# Antibody recognition of PPT2

The target was human lysosomal thioesterase PPT2: SYKPVIVVHGLFDSSYSFRHLLEYINETHPGTVVTVLDLFDGRESLRPLWEQVQGFREAVVPIMAKAPQGVHLICYSQGGLVCRALLSVMDDHNVDSFISLSSPQMGQYGDTDYLKWLFPTSMRSNLYRICYSPWGQEFSICNYWHDPHHDDLYLNASSFLALINGERDHPNATVWRKNFLRVGHLVLIGGPDDGVITPWQSSFFGFYDANETVLEMEEQLVYLRDSFGLKTLLARGAIVRCPMAGISHTAWHSNRTLYETCIEPWLS

The starting antibody Fv, with its heavy (HC) and light (LC) chains each numbered sequentially, was: VH: QVQLVQSGAEVKKPGSSVKVSCKASGGTFSNYAISWVRQAPGQGLEYLGYIIPDYGTANYNEKFKGRVTITADKSTSTAYMELSSLRSEDTAVYYCARGSKYFDWTPYYMDVWGQGTMVTVSS VL: DVVMTQSPLSLPVTLGQPASISCRSSQSLVHSDGNTYLYWFQQRPGQSPRRLIYKVSNRDSGVPDRFSGSGSGTDFTLKISRVEAEDVGVYYCMQGTYWPPTFGQGTKLEIK

Folding the sequences together gives this model.
């Protein structure tokens, strides 16, 4: 039989968004138990990411306990950051495949409709004034905002991303790395036509330097220092990169070709 | 400087398939997108799809979905485009193209082009 | 698919005079990363296309400074300040912001 699959949604999202993904899994892996976690839906997805991590942790514990052979995570958009933090804080997780669907793993530096709705006069060039304040850090969007032109503010103010990336000292960093390294595979999915994740290479742990030139994962300090285990995972053959053009941000979980190419092979 | 050298001209009958090769020399190949574009005689340019050899992913223009297959062989620095169920309107020059030498995951940069391969489909 | 419309389709020009080619897209080409992926290609008779301009206004290496690109949103222009005999050919705009990439119809530049 197939390992259970746990699905974690993204910003302003809910379990209904994954109905097509559920259909694809049922067709190719009949009998698989799939749980789409129904937490922090809609506006609740704006709550601080550490709060979301705690809530999702409580929800996954009984699922993992009933599946001693392991589980798979499919984590979409903002949900991929929740899942990565989850894997770092849980010393007893049994995740085989962590499948990250177009998640801003190295952060976000792009104007979005959600940001304009939330902060109507903001632009990416000035949003650091909001996001790198104590008030701004109470919003999930700001927990992974990563302005390459204000790196000093990012490193000091980020309550989430700088910590889980090991970019700011934390007493638990060594334990978090150890826990994350227990994952069997890290499957990174994203593409240039996403339209929301900026740069889209953030889904592959790439990001802007100060000149807005995208540096690949292997060029990032967090990789080179192996701060949370990326270099170790890559050397182990545990990182799978599956980029695909032509898919908009809301379509990653409803595209059959994407599922068959990038997801299906990892749902053992 | 990278150069893209394509296979020679082909004459094909309707209903058959053609496979065009694109060999890169004088530069890196595998971490760049290799795009395929065609041009019917006297007509404009039409994008077919791309492959990124390092990642093994290919993506196709929906217009050609099911008929085009794009592959790559990293060991020989060669990309291939195969078009099946050929029709007379597939008569065109087929080009491969690569992005700039500085990595940019945007596959459509197309700053270096092959010389083109004429494919003629006639009965 | 994003439709790219060029005008004029045929452009006879006297040597040494300026030329201007317009390209309009059916929707904004501003990507969420803030870049605009609008390209210009030149195809001389019997040759492969050659990229002239990338991301609206950036000239490729080796492209003479008489070529310039401008525009924003949906309206873009390629200008040649002084047309030379070697500029004869077909010019294409292309958008790379949305899948699939799409080309304009081409503008054939000829010397009067």
């Amino acid at each position: 039989s197939y390992k259970p699959v746990i699905v974690v949604h993204g910003l302003f999202d809910s379990s209904y968004s994954f109905r097509h993904l559920l259909e694809y899994i049922n067709e190719t892996h009949p009998g698989t138990v799939v749980t789409v976690l129904d937490l922090f839906d809609g506006r609740e997805s704006l709550r601080p990411l550490w709060e979301q991590v705690q809530g999702f942790r409580e929800a996954v514990v009984p699922i993992m306990a009933k599946a001693p052979q392991g589980v798979h995570l499919i984590c979409y958009s903002q949900g991929g950051l929740v899942c990565r933090a989850l894997l770092s804080v849980m010393d007893d997780h049994n995740v085989d495949s962590f499948i990250s669907l177009s998640s801003p793993q190295m952060g976000q530096y792009g104007d979005t409709d959600y940001l304009k709705w939330l902060f109507p006069t903001s632009m990416r060039s000035n949003l650091y004034r909001i996001c790198y304040s104590p008030w701004g850090q109470e919003f999930s969007i700001c927990n992974y905002w990563h302005d390459p032109h204000h790196d000093d503010l990012y490193l000091n103010a980020s309550s989430f991303l700088a910590l889980i990336n090991g970019e700011r000292d934390h007493p638990n960093a060594t334990v978090w790395r150890k826990n994350f390294l227990r994952v069997g595979h890290l499957v990174l999915i994203g593409g240039p036509d996403d339209g929301v994740i900026t740069p889209w290479q953030s889904s592959f742990f790439g990001f802007y330097d100060a000149n807005e030139t995208v540096l690949e994962m292997e060029e990032q300090l967090v990789y080179l220092r192996d701060s949370f285990g990326l270099k170790t995972l890559l050397a182990r053959g545990a990182i799978v990169r599956c980029p695909m053009a032509g898919i908009s941000h809301t379509a990653w979980h409803s595209n059959r070709t994407l599922y068959e190419t990038c997801i299906e092979p990892w749902l053992s | 400087q990278v150069q893209l050298v394509q296979s020679g001209a082909e004459v094909k009958k309707p209903g058959s398939s053609v496979k065009v090769s694109c060999k890169a020399s004088g530069g890196t190949f595998s971490n760049y997108a290799i795009s395929w574009v065609r041009q019917a005689p006297g007509q404009g340019l039409e994008y077919l799809g791309y492959i990124i050899p390092d990642y093994g992913t290919a993506n196709y223009n929906e217009k050609f979905k099911g008929r085009v297959t794009i592959t790559a062989d990293k060991s020989t620095s060669t990309a291939y485009m195969e078009l099946s169920s050929l029709r007379s309107e597939d008569t065109a020059v087929y080009y491969c193209a690569r992005g700039s030498k500085y990595f940019d995951w945007t596959p459509y940069y197309m700053d270096v082009w092959g010389q083109g391969t004429m494919v003629t489909v006639s009965s | 698919d994003v439709v790219m419309t060029q005008s004029p389709l045929s452009l006879p020009v006297t040597l040494g005079q300026p030329a201007s080619i317009s390209c309009r897209s059916s929707q904004s080409l501003v990507h969420s990363d803030g870049n605009t992926y609008l390209y210009w290609f030149q195809q001389r008779p019997g040759q492969s296309p050659r990229r002239l301009i990338y991301k609206v206004s950036n000239r490729d290496s080796g492209v003479p400074d008489r070529f310039s690109g401008s525009g924003s949103g949906t309206d873009f222009t390629l200008k040649i300040s002084r047309v030379e005999a070697e500029d004869v050919g077909v010019y294409y705009c292309m958008q790379g912001t949305y899948w699939p990439p799409t080309f304009g119809q081409g503008t054939k530049l000829e010397i009067k």

Every structure and binding effect described here was predicted by computation, not measured.

## 1. HC D54I + F103Y

The starting design, the first template, had no reliable placement on PPT2, so HC Asp54 and Phe103 had no assignable contacts. Replacing them with isoleucine and tyrosine left predicted binding equally poor. The placement remained uncertain.

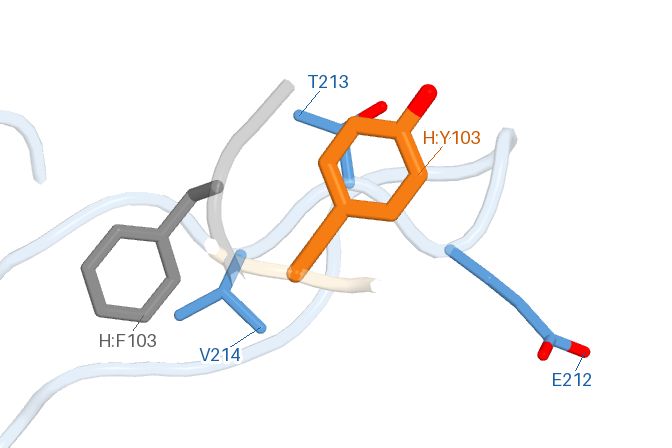
HC F103Y near PPT2 Glu212, Thr213 and Val214, with the template overlaid on the variant's pose (old side chain gray, new orange, target blue). Each close-up shows one of several predicted models, with close polar atoms joined by dashes; a bond that most other predictions lack is treated as absent in the text.

## 2. HC W105L + Y108R

Two CDR-H3 aromatics without known partners became leucine and arginine. With the template as baseline, predicted affinity stayed just as low. No dependable complex emerged to interpret.

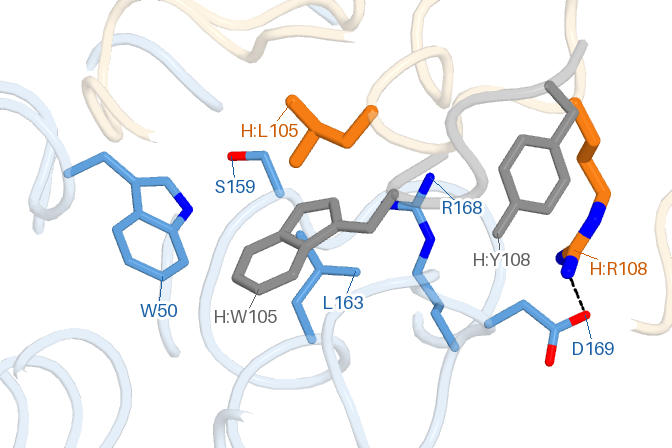
HC W105L + Y108R near PPT2 Trp50, Leu163 and Asp169, with the template overlaid on the variant's pose.

## 3. HC N31R + D54I

These mutations added a positive charge to CDR-H1 and removed a negative one from CDR-H2, again at positions without defined contacts. The variant was predicted to bind as poorly as the template, and its orientation was unresolved.

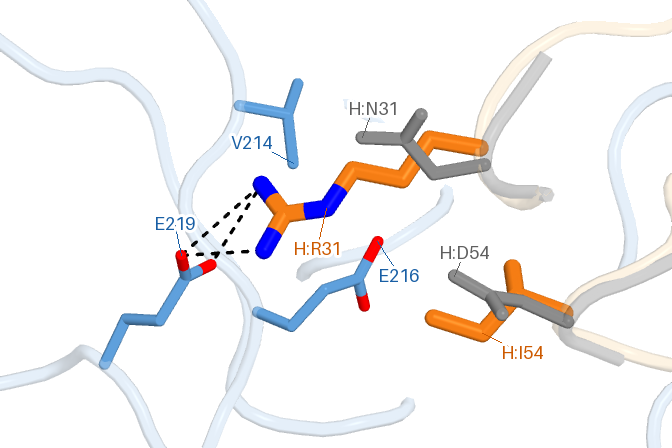
HC N31R + D54I near PPT2 Val214, Glu216 and Glu219, with the template overlaid on the variant's pose.

## 4. HC D54I + G56D + T106R

In the same unplaced template, an aspartate moved along CDR-H2 and an arginine entered CDR-H3. Swapping these in left an equally weak predicted binder, still without a credible binding mode.

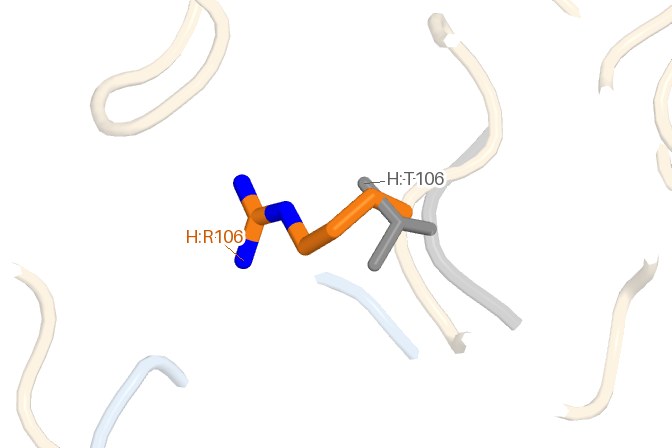
HC T106R, with the template overlaid on the variant's pose and no target residue close enough to draw.

## 5. HC D54E + LC Y98R

An acidic CDR-H2 side chain grew by one methylene, and a CDR-L3 tyrosine became arginine; neither had an established partner. The pair helped predicted binding greatly.

The antibody now adopted a defined position, yet HC Glu54 made no lasting contact and LC Arg98 only grazed PPT2 Asp193. These contacts did not explain the gain. Both mutations entered the template.

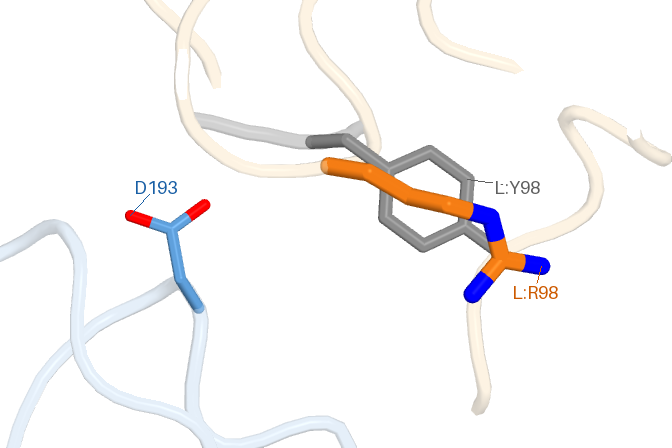
LC Y98R beside PPT2 Asp193.

## 6. HC E54I + G99D + LC R98Y

HC Glu54 and Gly99 had no regular target partners, while LC Arg98 lay at the edge of PPT2 Asp193. Relative to the template, mutating all three lowered predicted affinity sharply.

The defined placement disappeared. Removing both recent mutations may have been responsible, although the new CDR-H3 charge could also have contributed.

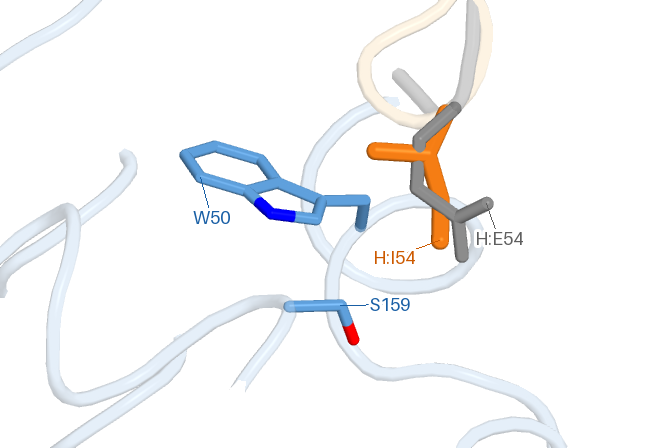
HC E54I near PPT2 Trp50 and Ser159, with the template overlaid on the variant's pose.

## 7. HC E54I + A58P + LC R98Y

The same mutations at HC 54 and LC 98 accompanied a proline in place of HC Ala58, which had brushed PPT2 Met244 and Thr257. The prediction was a far poorer binder than the template.

Again no reliable complex formed. Every variant with HC Ile54 had shared this problem, although that mutation was never tested alone.

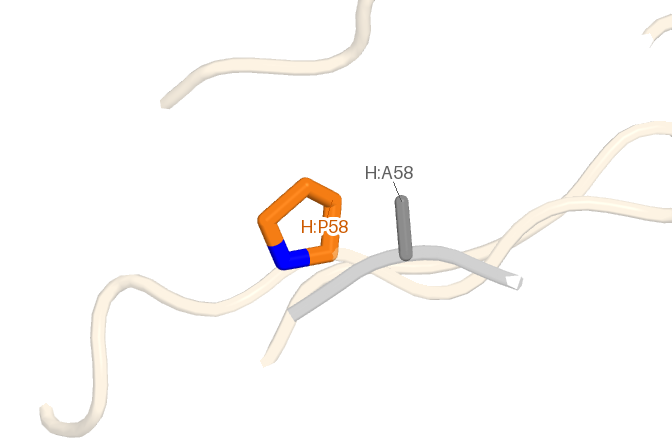
HC A58P, with no target residue close enough to draw.

## 8. HC K101R + Y102W + W105S

In CDR-H3, HC Lys101 had no steady partner, HC Tyr102 rested on PPT2 Pro243, and HC Trp105 lay against PPT2 Pro192 and Trp200. Introducing the three mutations gave a stronger predicted binder, which became the template.

HC Arg101 formed a salt bridge with PPT2 Glu216, and HC Trp102 spanned PPT2 Trp200, Phe204, Arg241 and Pro243. HC Ser105 made only glancing contacts, while HC Ile52 and Pro107 reached PPT2 Pro243 and Pro192, respectively. The broad indole plausibly covered this largely nonpolar patch better than tyrosine, though its contribution was not isolated.

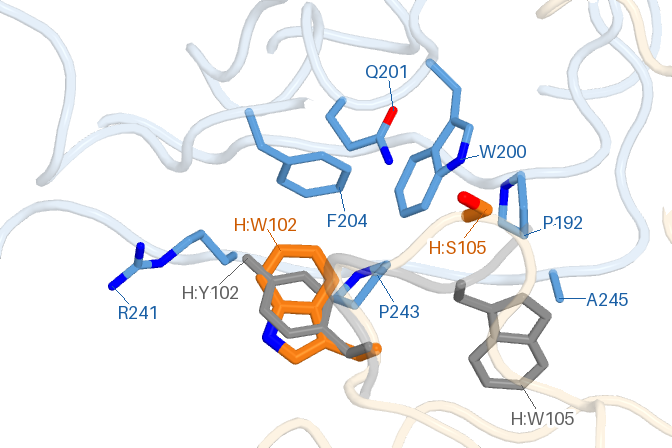
HC Y102W + W105S among PPT2 Pro192, Trp200, Gln201, Phe204, Arg241 and Pro243.

## 9. HC R101K + LC R98Y + P101L

HC Arg101 had paired with PPT2 Glu216, LC Arg98 had skimmed PPT2 Asp193, and LC Pro101 had no persistent target contact. Replacing them hurt predicted binding severely.

None of the new residues held a contact, so the salt bridge was lost. Because proline restricts backbone motion, its removal may also have disturbed the shape of CDR-L3.

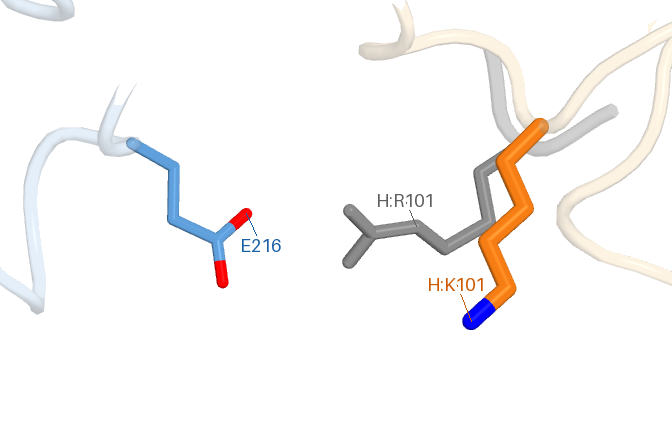
HC R101K near PPT2 Glu216.

## 10. HC A33T + R101K + LC R98Y

The same two arginines were replaced, now alongside HC Ala33, a CDR-H1 residue with no stable partner. Against the template, predicted affinity probably fell.

The new residues made no steady contacts. Besides the salt bridge, contacts from HC Thr57, HC Tyr108 and LC His31 to PPT2 Cys242, Ala245 and Pro192, respectively, were lost. A new hydrogen bond from LC Ser32 to PPT2 Thr198 apparently did not compensate.

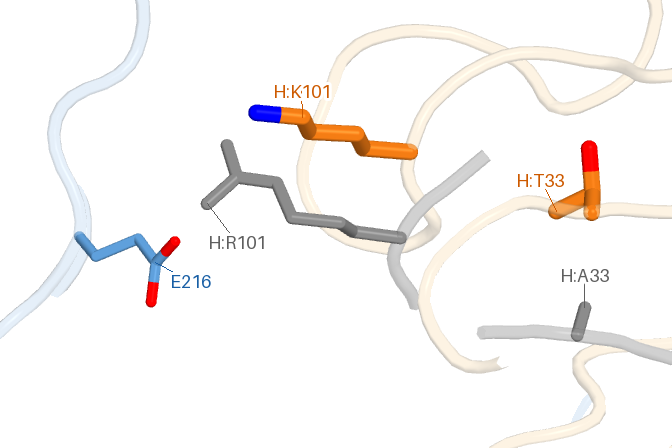
HC A33T + R101K with PPT2 Glu216.

## 11. HC R101K + D104G + LC R98Y

This time the two arginine replacements came with glycine in place of HC Asp104, which had lightly touched PPT2 Trp200 and Gln201. The variant was predicted to bind better and became the template.

The HC Gly104 backbone hydrogen-bonded to PPT2 Gln201, replacing a bond from HC Phe103, which now met PPT2 Pro192. HC Lys101 kept the salt bridge to PPT2 Glu216, and LC Tyr98 grazed PPT2 Asp193. Comparison with variants 9 and 10 suggested that glycine's flexibility let CDR-H3 settle differently, and that neither arginine was essential.

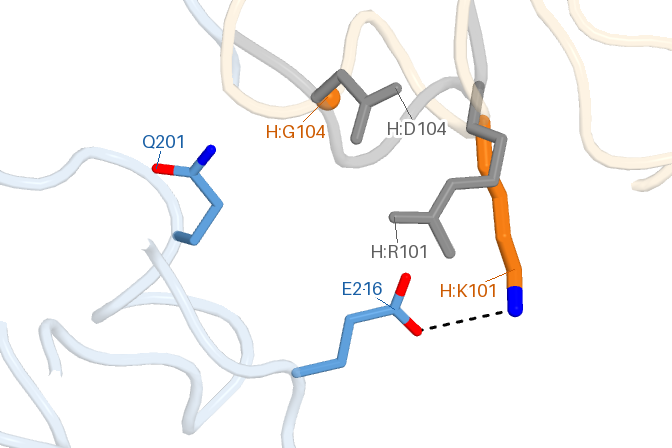
HC R101K + D104G with PPT2 Gln201 and Glu216.

## 12. HC G104D + LC P101Y

HC Gly104, bonded to PPT2 Gln201, reverted to aspartate, and the noncontacting LC Pro101 became tyrosine. These swaps left a much weaker predicted binder.

LC Tyr101 lay against PPT2 Asp193 and hydrogen-bonded to it, but HC Asp104 made only marginal contacts and HC Lys101 lost its salt bridge. Both variants lacking LC Pro101 had now fared badly, suggesting a structural role that added contacts could not replace.

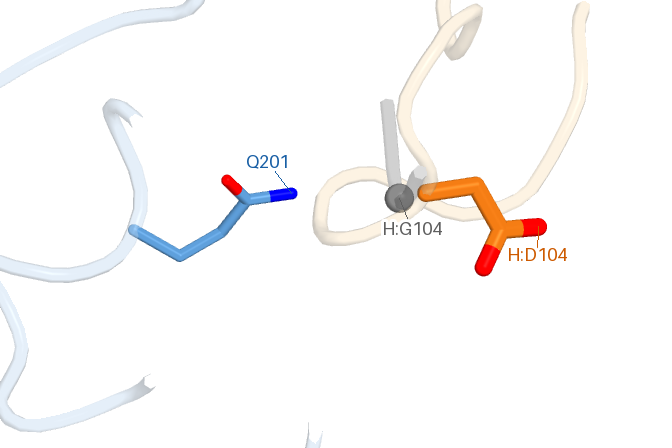
HC G104D beside PPT2 Gln201.

## 13. HC N59H + G104D

HC Asn59 had hydrogen-bonded to the PPT2 Ala245 backbone, and HC Gly104 to PPT2 Gln201. Changing them to histidine and aspartate hurt predicted binding.

HC His59 kept the bond and added packing against PPT2 Met244 and Gly246, while HC Asp104 scarcely reached PPT2 Gln201. The antibody shifted, losing the HC Lys101 salt bridge and the packing of HC Thr57 against PPT2 Pro243 and Met244. The larger ring may have displaced its neighbor, though the reversion confounded that reading.

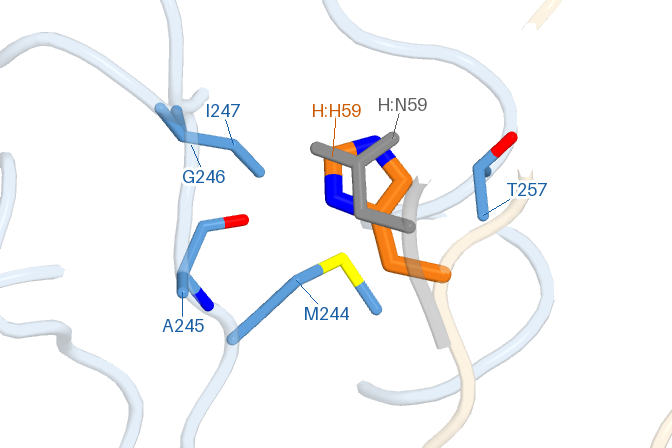
HC N59H near PPT2 Met244, Ala245 and Gly246.

## 14. HC A33Y + G104D + LC H31R

HC Ala33 had no steady contact, HC Gly104 bonded to PPT2 Gln201, and LC His31 bonded to the PPT2 Pro192 backbone. Compared with the template, the three mutations raised predicted affinity, and all were carried forward.

HC Tyr33 reached PPT2 Ala245. LC Arg31 preserved the backbone bond and added a salt bridge to PPT2 Asp193. HC Asp104 touched the target only lightly, and HC Phe103 regained PPT2 Gln201 and Val214. Together, the added packing and charge pairing may have outweighed the loss of the HC Lys101 salt bridge.

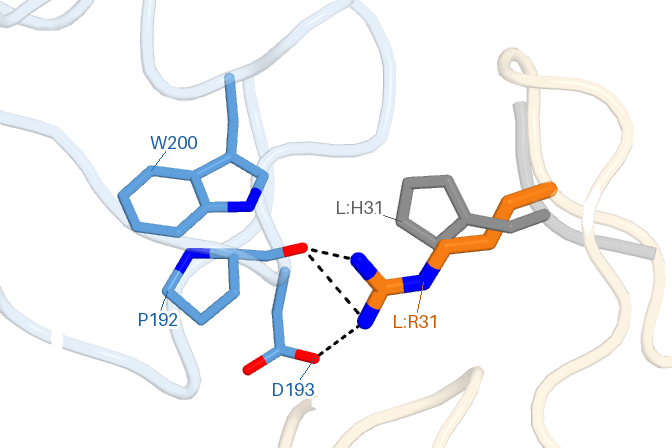
LC H31R with PPT2 Pro192, Asp193 and Trp200.

## 15. HC T57F + Y108W

HC Thr57 had hydrogen-bonded to the PPT2 Pro243 backbone and lain against that residue and Met244. HC Tyr108 had hydrogen-bonded to PPT2 Asp193 and packed against it and Ala245. Enlarging both gave a poorer predicted binder.

HC Phe57 contacted PPT2 Cys242, Pro243 and Thr261, while HC Trp108 retained only PPT2 Ala245. Both hydrogen bonds vanished, suggesting that aromatic bulk was an inadequate substitute for well-placed hydroxyl groups.

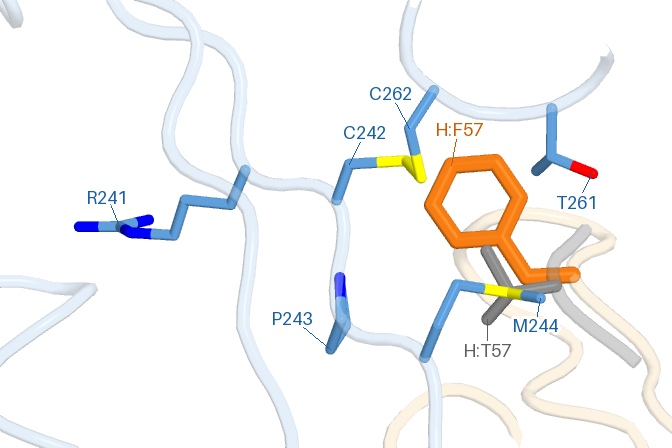
HC T57F near PPT2 Cys242, Pro243, Met244 and Thr261.

## 16. HC Y50K

HC Tyr50 had rested on PPT2 Ala245 and hydrogen-bonded to its backbone. Swapping in lysine left an about equally good predicted binder, and the template was retained.

HC Lys50 kept the packing without the bond. HC Tyr33 lost its contact, among other losses, but HC Asn59 gained packing on PPT2 Met244 and a bond to the Gly246 backbone. This rearrangement probably offset what was lost.

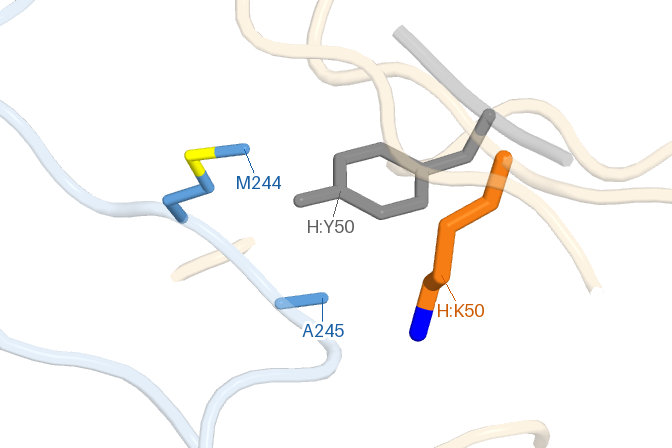
HC Y50K beside PPT2 Met244 and Ala245.

## 17. HC K101R + LC R31H + Y98R

HC Lys101 had no steady partner, LC Arg31 engaged PPT2 Pro192 and Asp193, and LC Tyr98 brushed the same aspartate. Mutating them made little difference to predicted binding, so the template stood.

HC Arg101 gained a salt bridge to PPT2 Glu216, whereas LC His31 kept the backbone bond but lacked the bridge to PPT2 Asp193. LC Arg98 remained peripheral. One ion pair appeared to have been traded for another.

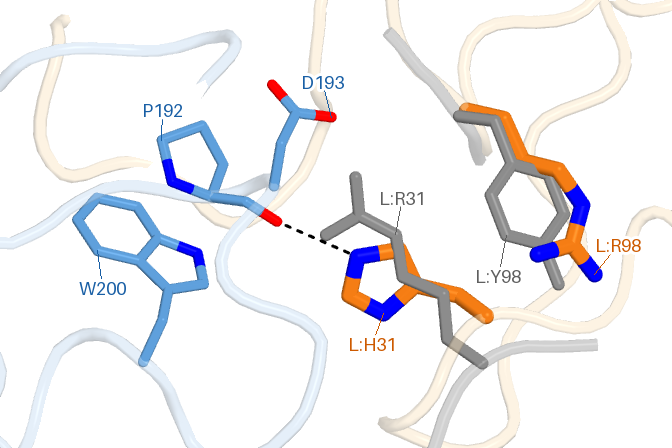
LC R31H + Y98R with PPT2 Pro192, Asp193 and Trp200.

## The resulting design and the preferences of PPT2

Variant 14 was the best overall, with far better predicted binding than the start and a confidently modelled interface. Its net mutations were HC A33Y + D54E + Y102W + W105S + LC H31R.

Its sequence was: VH: QVQLVQSGAEVKKPGSSVKVSCKASGGTFSNYYISWVRQAPGQGLEYLGYIIPEYGTANYNEKFKGRVTITADKSTSTAYMELSSLRSEDTAVYYCARGSKWFDSTPYYMDVWGQGTMVTVSS VL: DVVMTQSPLSLPVTLGQPASISCRSSQSLVRSDGNTYLYWFQQRPGQSPRRLIYKVSNRDSGVPDRFSGSGSGTDFTLKISRVEAEDVGVYYCMQGTYWPPTFGQGTKLEIK

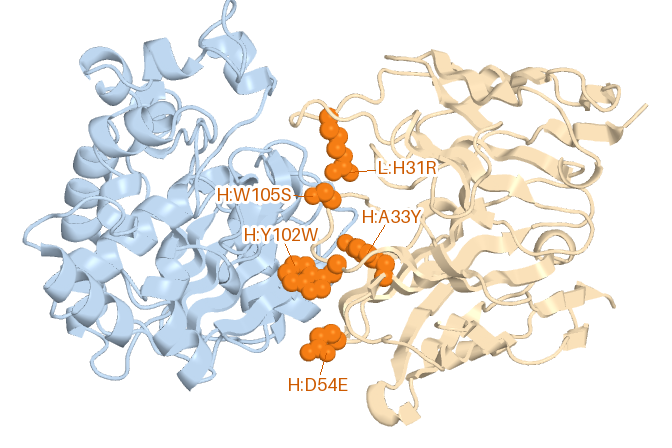
The final complex, with PPT2 pale blue, the antibody pale orange and side chains differing from the start as orange spheres.

The predictions favored aromatic packing from CDR-H3: tryptophan at HC 102 over PPT2 Trp200, Phe204, Arg241 and Pro243, and phenylalanine at HC 103 along PPT2 Val214 to Glu216. A small polar serine at HC 105 accompanied them, bonding to PPT2 Gln201.

They also favored hydrogen-bonding partners for the exposed PPT2 backbone from Pro243 to Ala245. HC Thr57, Asn59 and Tyr50 supplied these, though the last tolerated lysine, while HC Tyr33, Ile52 and Tyr55 packed alongside. PPT2 Asp193 was met by the HC Tyr108 hydroxyl, the LC Trp99 ring and the LC Arg31 charge, with LC Ser32 and Asp33 adding polar contacts nearby. The leading designs each paired a basic residue with a target acid, either LC 31 with Asp193 or HC 101 with Glu216.

The predictions disfavored combinations that replaced LC Pro101, exchanged HC Glu54 for isoleucine, or put larger rings at HC 57, 59 or 108, although none of these mutations was tested alone. LC Pro101 and HC Glu54 appeared worth preserving even though neither held a steady contact with PPT2.